User: The target is a cell wall hydrolase from Sphingomonas lacunae.

Target sequence: MTPPSIPFPPASSETQLVIRHDSLAALVAATPHREPEDNDLRCLATGVYFESRGEPLDGQLAVANVILNRASSGRFASSACAVLTQPGQFSFVRRGVIPSPSTSAAWRAAVAVARIAREEQWHSPAPGALFFHARHVSPGWARPVVARLGNHIFYR

Starting nanobody, numbered sequentially: QVQLVETGGGLVQAGGSLRLSCATSGFDFSPFPMGWYRQAPGKERELVASIIDNGGTNYADSVKGRFTISRDNAKNTISLEMNSLKPDDTAVYYCNIISASGGPNNNWGQGTQVTVSS

Co-folded model of the target and the binder:
Amino acid sequence: MTPPSIPFPPASSETQLVIRHDSLAALVAATPHREPEDNDLRCLATGVYFESRGEPLDGQLAVANVILNRASSGRFASSACAVLTQPGQFSFVRRGVIPSPSTSAAWRAAVAVARIAREEQWHSPAPGALFFHARHVSPGWARPVVARLGNHIFYR
Amino acid sequence: QVQLVETGGGLVQAGGSLRLSCATSGFDFSPFPMGWYRQAPGKERELVASIIDNGGTNYADSVKGRFTISRDNAKNTISLEMNSLKPDDTAVYYCNIISASGGPNNNWGQGTQVTVSS
């Protein structure tokens, strides 16, 4: 039985209370939407915004986790900003420049999703995913599918 | 400066073979999927072969069994061995990085022309 009835801030190194939310949507609504306070969070949110705006929240969270999984893998770059700027990987990044999204409801949702992902406040909907594509794209990857979320298919 | 340079094209008779090479520079492509694409006159560019970081491959049905993609991460190259060539294989061939979202990078090399005469 999941006890999701009491909200809890992100855990410190000593966890005294566990506050849970009944849904990802409820957690997103409870998570700060204010502008990112550090550049790594801004890059992560920007990746979510450009790659998954208009997708369901679990699809947006899966995209955030792809970026974070790459950053922690030891085989890609070692930060969200560096992962986004690797050549040929994220088409919204041109010539190494990560654009600044305009303020919008979609941007604020992406910021909240990025915070949730970085602080591991929700289970990954696509565990270990490193790649994804829209359902109509056929990249021919010989990799395991780990989730189908919204219009995206996620691969390890 | 990220660069992709395709070589090895030419004129060959039907049934012949060619080996294309793609030299990459300005980045470490070893963790990324790579692909060979082709564009025939009046047609859209299409993916014909792909190879992922651990060597797993995939091929378009039209080339399966005749083409072999390979990569050499130490030399920053990918290759396409083309056997049993047909006139329908006539195209400009390009290599590219396959993005995190499954599409090609927007920056293409000049490509290499393959012409198969009947």
């Amino acid at each position: 039985m999941t006890p999701p009835s009491i909200p809890f801030p992100p855990a410190s190194s000593e966890t005294q209370l566990v506050i849970r939310h009944d849904s990802l949507a409820a957690l997103v609504a409870a998570t700060p939407h204010r502008e990112p306070e550090d550049n790594d969070l801004r890059c992560l949110a920007t990746g979510v915004y450009f790659e998954s705006r208009g997708e369901p929240l679990d699809g947006q969270l899966a995209v955030a986790n792809v970026i974070l999984n790459r950053a922690s893998s030891g085989r890609f770059a070692s930060s969200a900003c560096a992962v986004l700027t690797q050549p040929g990987q994220f088409s919204f990044v041109r010539r190494g420049v990560i654009p600044s999204p305009s303020t919008s409801a979609a941007w604020r949702a992406a910021v909240a999703v990025a915070r949730i992902a970085r602080e591991e406040q929700w289970h990954s909907p696509a565990p270990g995913a490193l790649f994804f594509h829209a359902r109509h794209v056929s990249p021919g990857w010989a990799r395991p599918v780990v989730a189908r979320l919204g219009n995206h298919i996620f691969y390890r | 400066q990220v660069q992709l340079v395709e070589t090895g094209g030419g004129l060959v008779q039907a049934g012949g073979s060619l080996r294309l090479s793609c030299a990459t520079s300005g980045f470490d492509f070893s963790p990324f999927p790579m692909g060979w694409y082709r564009q025939a006159p009046g047609k859209e560019r299409e993916l014909v072969a792909s190879i992922i970081d651990n060597g797993g491959t995939n091929y378009a049905d039209s080339v399966k069994g005749r083409f072999t993609i390979s990569r050499d991460n130490a030399k920053n190259t990918i290759s396409l061995e083309m056997n049993s060539l047909k006139p329908d294989d006539t195209a400009v061939y390009y290599c590219n990085i396959i993005s995190a979202s499954g599409g090609p990078n927007n920056n293409w090399g000049q490509g290499t022309q393959v012409t198969v005469s009947s």

Reply: Every structure and change in binding described here is predicted, not measured.

User: What does changing binder Ala100 to Gly do?

Reply: Ala100, in CDR3, rests against target Phe90 and hydrogen-bonds through its backbone to Gln89 and Phe132. The replacement is predicted to be very harmful. Glycine keeps only the Gln89 bonds, suggesting that the methyl group fills space and steadies the loop.

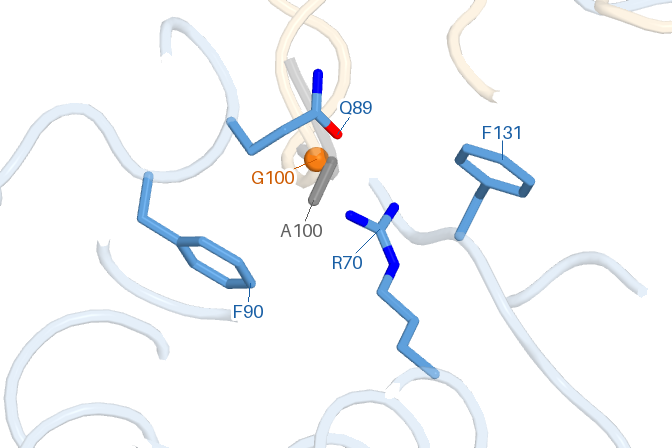
Ala100 to Gly, with the old side chain gray, the new residue orange, and target Arg70, Gln89, Phe90 and Phe131 blue. These views use one predicted model apiece and draw its polar contacts as dashes; some don't hold up in repeat predictions, and the text doesn't count them.

User: And Gly102 to Ser?

Reply: This CDR3 glycine brushes target Phe132, His133, Val137, Pro139 and Trp141. Serine is predicted to be very harmful. The mutant cannot be placed reliably on the target, so contacts offer no explanation.

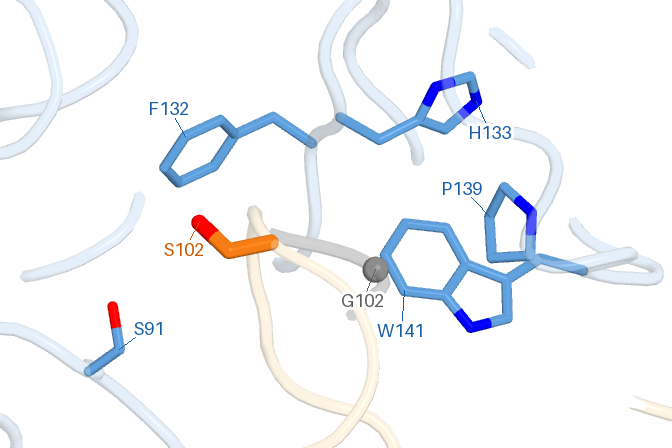
Gly102 to Ser, overlaid on the earlier pose, near target Phe132, His133 and Trp141.

User: What about Gly102 to Tyr?

Reply: Trading the same light contacts for a ring is predicted to be harmful. Tyrosine lies against target His133, Val137, Pro139 and Trp141, while binder Leu47 loses target Pro139. Accommodating the ring may shift the binder.

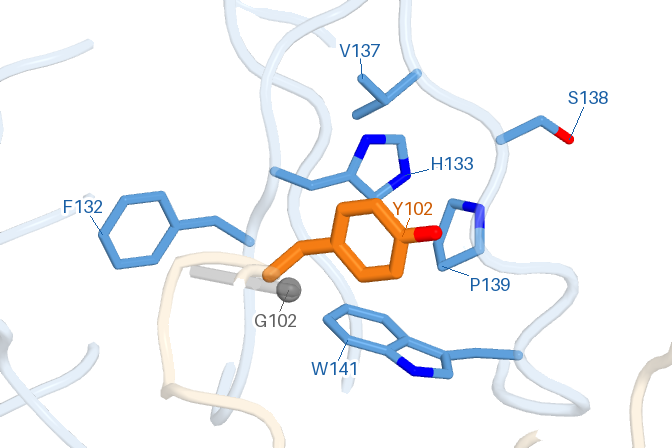
Gly102 to Tyr beside target His133, Val137, Pro139 and Trp141.

User: Or Gly102 to Asp?

Reply: In place of that lightly touching glycine, aspartate is predicted to be very harmful. It meets target Ala134, His136 and Val137, and binder Asn105 leaves target Gly88. Since small side chains fare worse than tyrosine, the loop may need glycine's backbone freedom more than its size.

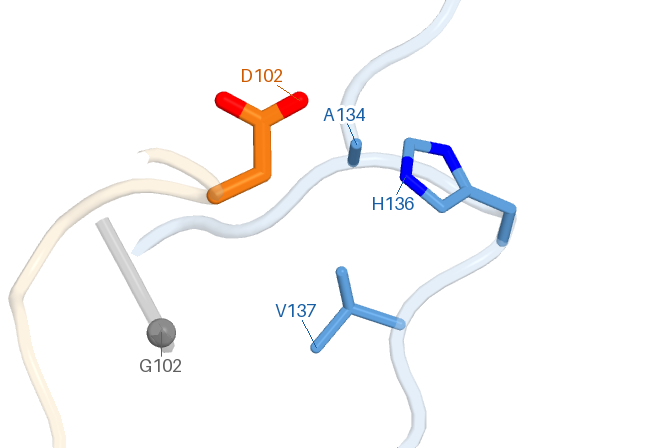
Gly102 to Asp, with the old binder overlaid on the new pose, near target Ala134, His136 and Val137.

User: How does Ile97 to Leu fare?

Reply: Ile97, in CDR3, grazes target Pro87, Gly88 and Gln89. Leucine is predicted to be harmless but no real gain, so isoleucine stays. It still skims the first two, and probably neither isomer engages enough for branching to matter.

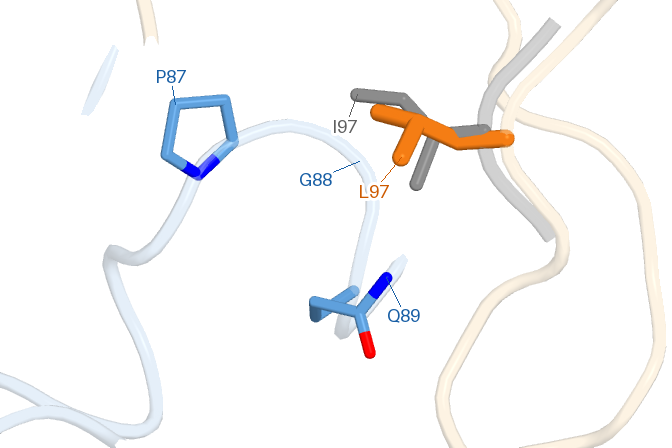
Ile97 to Leu near target Pro87, Gly88 and Gln89.

User: What if Phe32 to Gln comes with Ala100 to Tyr?

Reply: Phe32, in CDR1, contacts target Phe76, Gln86 and Gln89, while Ala100 sits on target Phe90. Together the replacements are predicted to be very harmful. Gln32 hydrogen-bonds to target Gln89 but loses the ring's packing, and Tyr100 trades target Phe90 for Arg70, Phe76, Gln89 and Phe131. Binder Pro31, Pro33 and Leu47 lose contacts, though Asn106 gains target Ser91. Either replacement could be responsible.

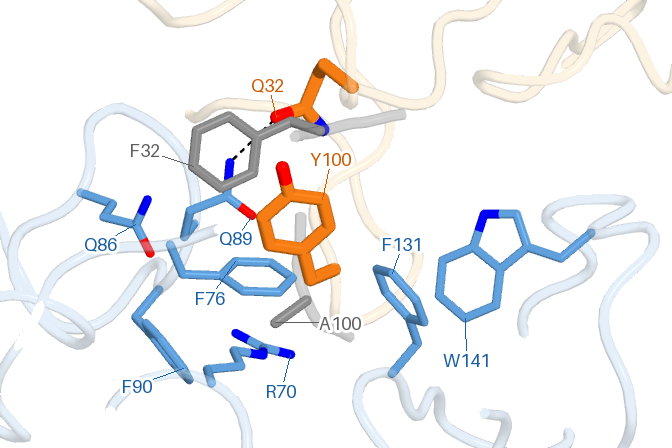
Phe32 to Gln and Ala100 to Tyr among target Arg70, Phe76, Gln89 and Phe131.

User: And Ala100 to Tyr alone?

Reply: Giving up alanine's fit against target Phe90 is again predicted to be very harmful. No dependable bound arrangement emerges, though the ring is plausibly too bulky. Tyrosine alone suffices for the damage, leaving the effect of Gln32 unresolved.

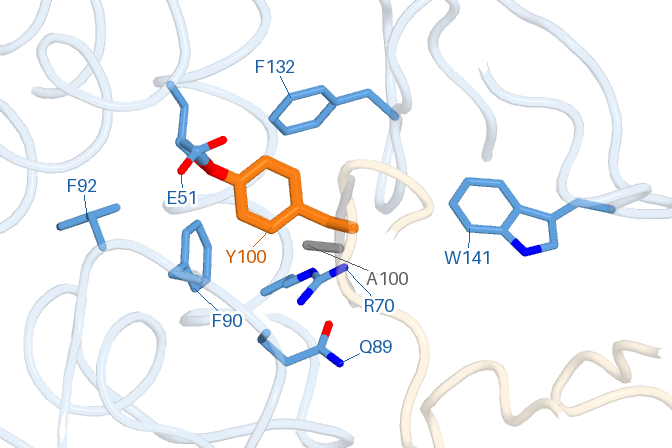
Ala100 to Tyr near target Arg70, Gln89, Phe90 and Phe132.

User: What happens with Pro31 to Ile?

Reply: Pro31, in CDR1, leans on target Phe76. This replacement is predicted to be helpful, and the mutant becomes the working design. Isoleucine has the same partner, so the contacts alone do not explain the gain. It may cover the ring better or relax the backbone.

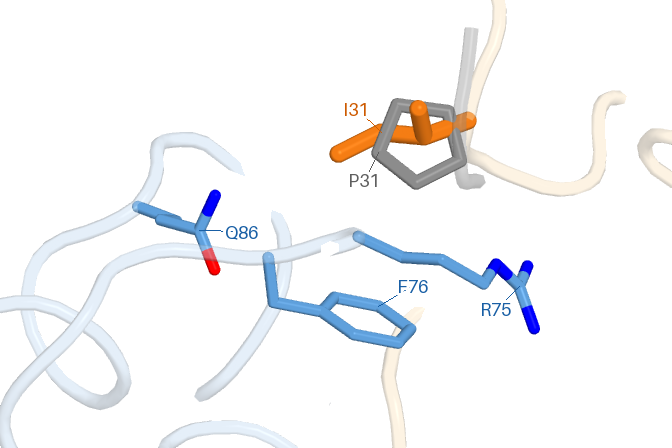
Pro31 to Ile beside target Arg75, Phe76 and Gln86.

User: How about Asn105 to Gly?

Reply: Asn105, in CDR3, lies against target Gly88. Glycine is predicted to be helpful and joins Ile31 in the working design. It hardly touches Gly88, but binder Ile97 now settles there, and binder Asn106 meets target Ser91 and hydrogen-bonds to the backbone of Val93. Binder Ile52 loses target Arg143. Added flexibility probably lets the neighbouring residues seat better.

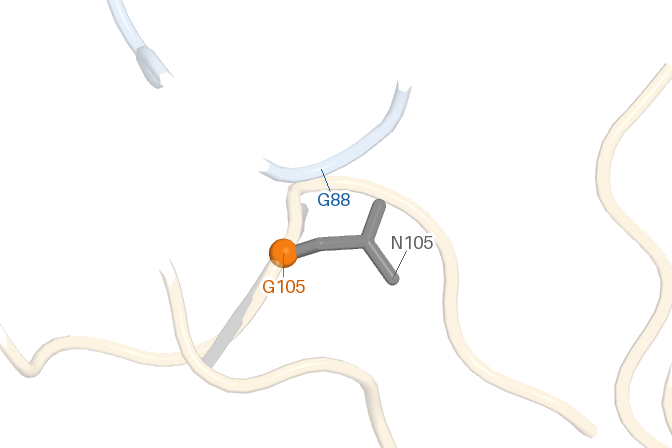
Asn105 to Gly next to target Gly88.

User: What does Asp53 to Arg do?

Reply: Asp53, in CDR2, forms salt bridges with target Arg75 and Arg143. Reversing its charge is predicted to be harmful. Arginine touches target Arg75, bringing like charges together, and binder Ile52 shifts from target Trp141 to Arg143. Lost salt bridges and repulsion are the likely cost.

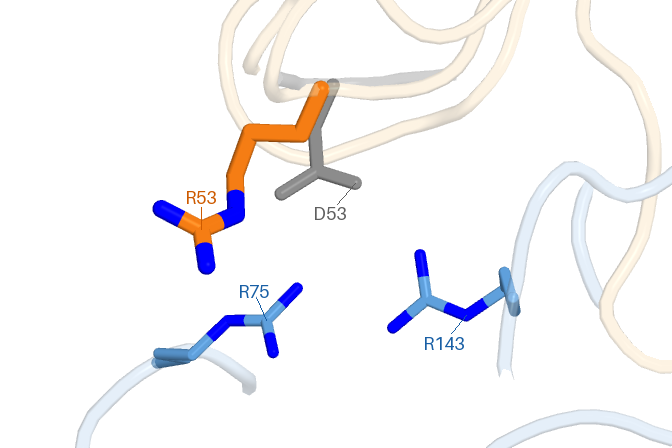
Asp53 to Arg with target Arg75 and Arg143.

User: And Ala100 to Met?

Reply: Alanine touches target Phe90, with backbone bonds to Gln89 and Phe132. The mutant is predicted to be very harmful to binding. Methionine keeps all of these and adds packing against target Val66, Arg70 and Phe132, so the contacts do not explain the loss. Taken with glycine and tyrosine, it suggests a space that comfortably holds only a methyl group.

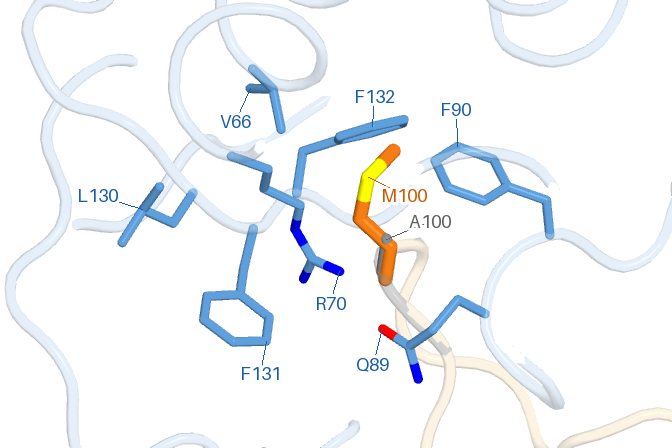
Ala100 to Met among target Val66, Arg70, Phe90 and Phe132.

User: What about Phe32 to Lys?

Reply: The ring spans target Phe76, Gln86 and Gln89. Lysine is predicted to be very harmful. Only the Gln89 contact survives, probably because a flexible, charged chain cannot supply a broad nonpolar face.

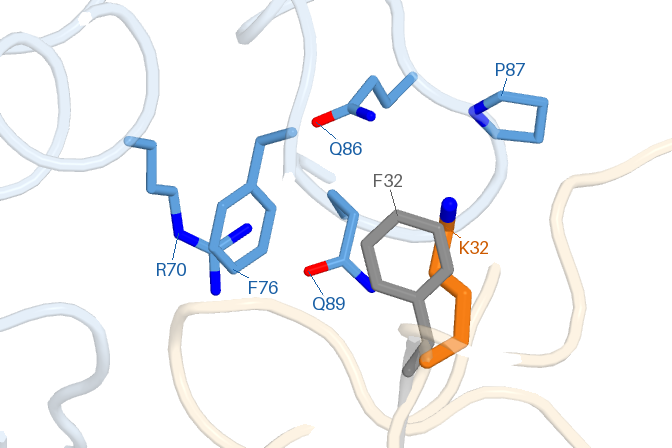
Phe32 to Lys near target Phe76, Gln86 and Gln89.

User: How does Ser101 to Asn compare?

Reply: Ser101, in CDR3, rests on target Phe132. The replacement is predicted to be harmless, about level with the working design, which keeps serine. Asparagine retains that contact and hydrogen-bonds to target Glu51, perhaps only repaying the cost of stripping water from both groups.

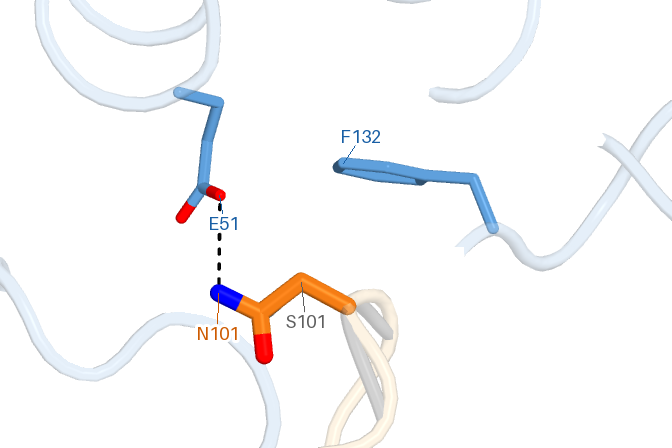
Ser101 to Asn with target Glu51 and Phe132.

User: What about Asp53 to Glu together with Ile98 to Leu?

Reply: Asp53 pairs with target Arg75 and Arg143. Ile98, in CDR3, touches target Trp141 and bonds through its backbone to Gln89. The pair is predicted to be helpful, and both enter the working design. Those contacts all persist, and Glu53 also lies along target Arg75. Longer reach or a better leucine fit could contribute, but neither replacement is tested alone.

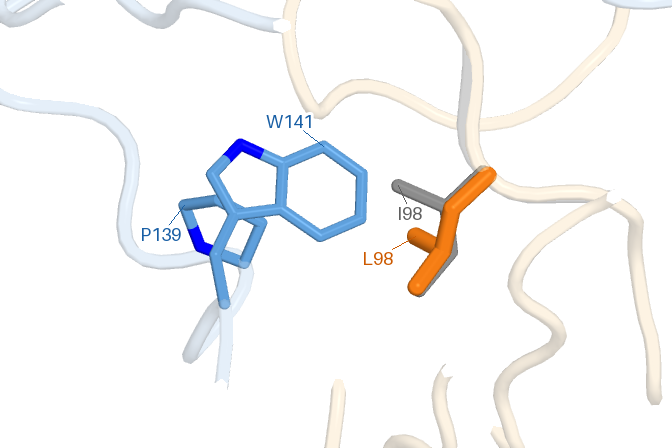
Ile98 to Leu beside target Pro139 and Trp141.

User: And Gly102 to Ser in this working design?

Reply: Gly102 now shares a backbone hydrogen bond with target Phe132. Here too, serine is predicted to be very harmful. It hydrogen-bonds to target Trp141 and the Phe132 backbone, and presses against His133, Pro139 and Trp141. Those contacts do not account for the loss, which again suggests a loop shape suited to glycine.

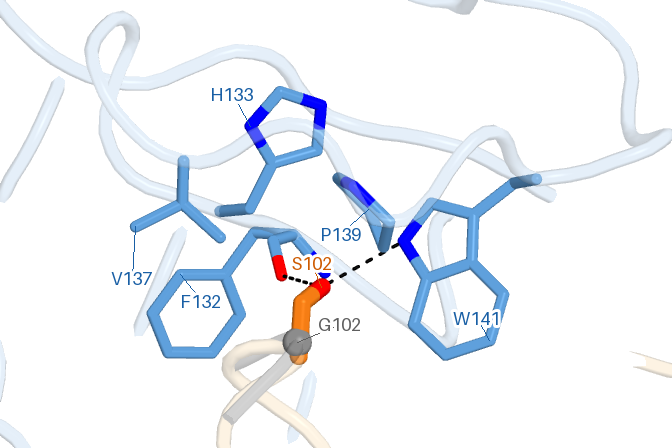
Gly102 to Ser among target Phe132, His133, Pro139 and Trp141.

User: Which design is best overall?

Reply: It carries Pro31 to Ile, Asp53 to Glu, Ile98 to Leu and Asn105 to Gly. Together these are predicted to be very helpful relative to the start, and the interface is modelled with confidence.

Final sequence: QVQLVETGGGLVQAGGSLRLSCATSGFDFSIFPMGWYRQAPGKERELVASIIENGGTNYADSVKGRFTISRDNAKNTISLEMNSLKPDDTAVYYCNILSASGGPGNNWGQGTQVTVSS

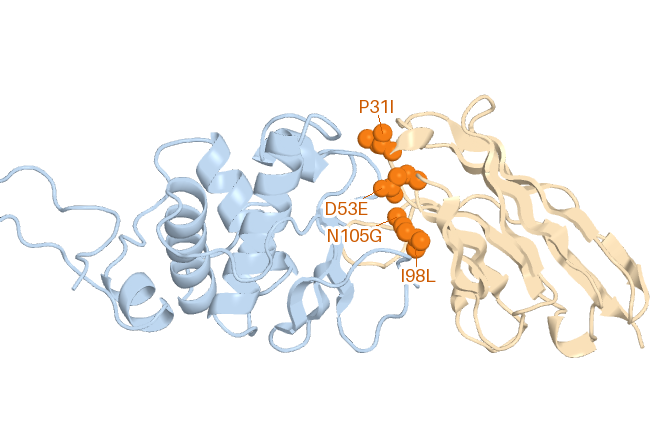
The final complex, with the target pale blue, the binder pale orange and the changed side chains as orange spheres.

User: What does this target want from a binder?

Reply: The predictions favor a CDR3 whose backbone bonds to target Gln89 and Phe132, with alanine at binder position 100 and glycine at 102. Glycine at 105 appears to help binder Asn106 reach target Ser91 and Val93, and leucine at 98 supplies nonpolar contact with target Trp141. In CDR1, they favor isoleucine at 31 and phenylalanine at 32 against target Phe76. In CDR2, they favor an acidic residue at 53, facing target Arg75 and Arg143.

They disfavor a positive charge at 53, replacing the ring at 32 with lysine, shrinking or enlarging Ala100, and every side chain tried at 102, even those that add contacts.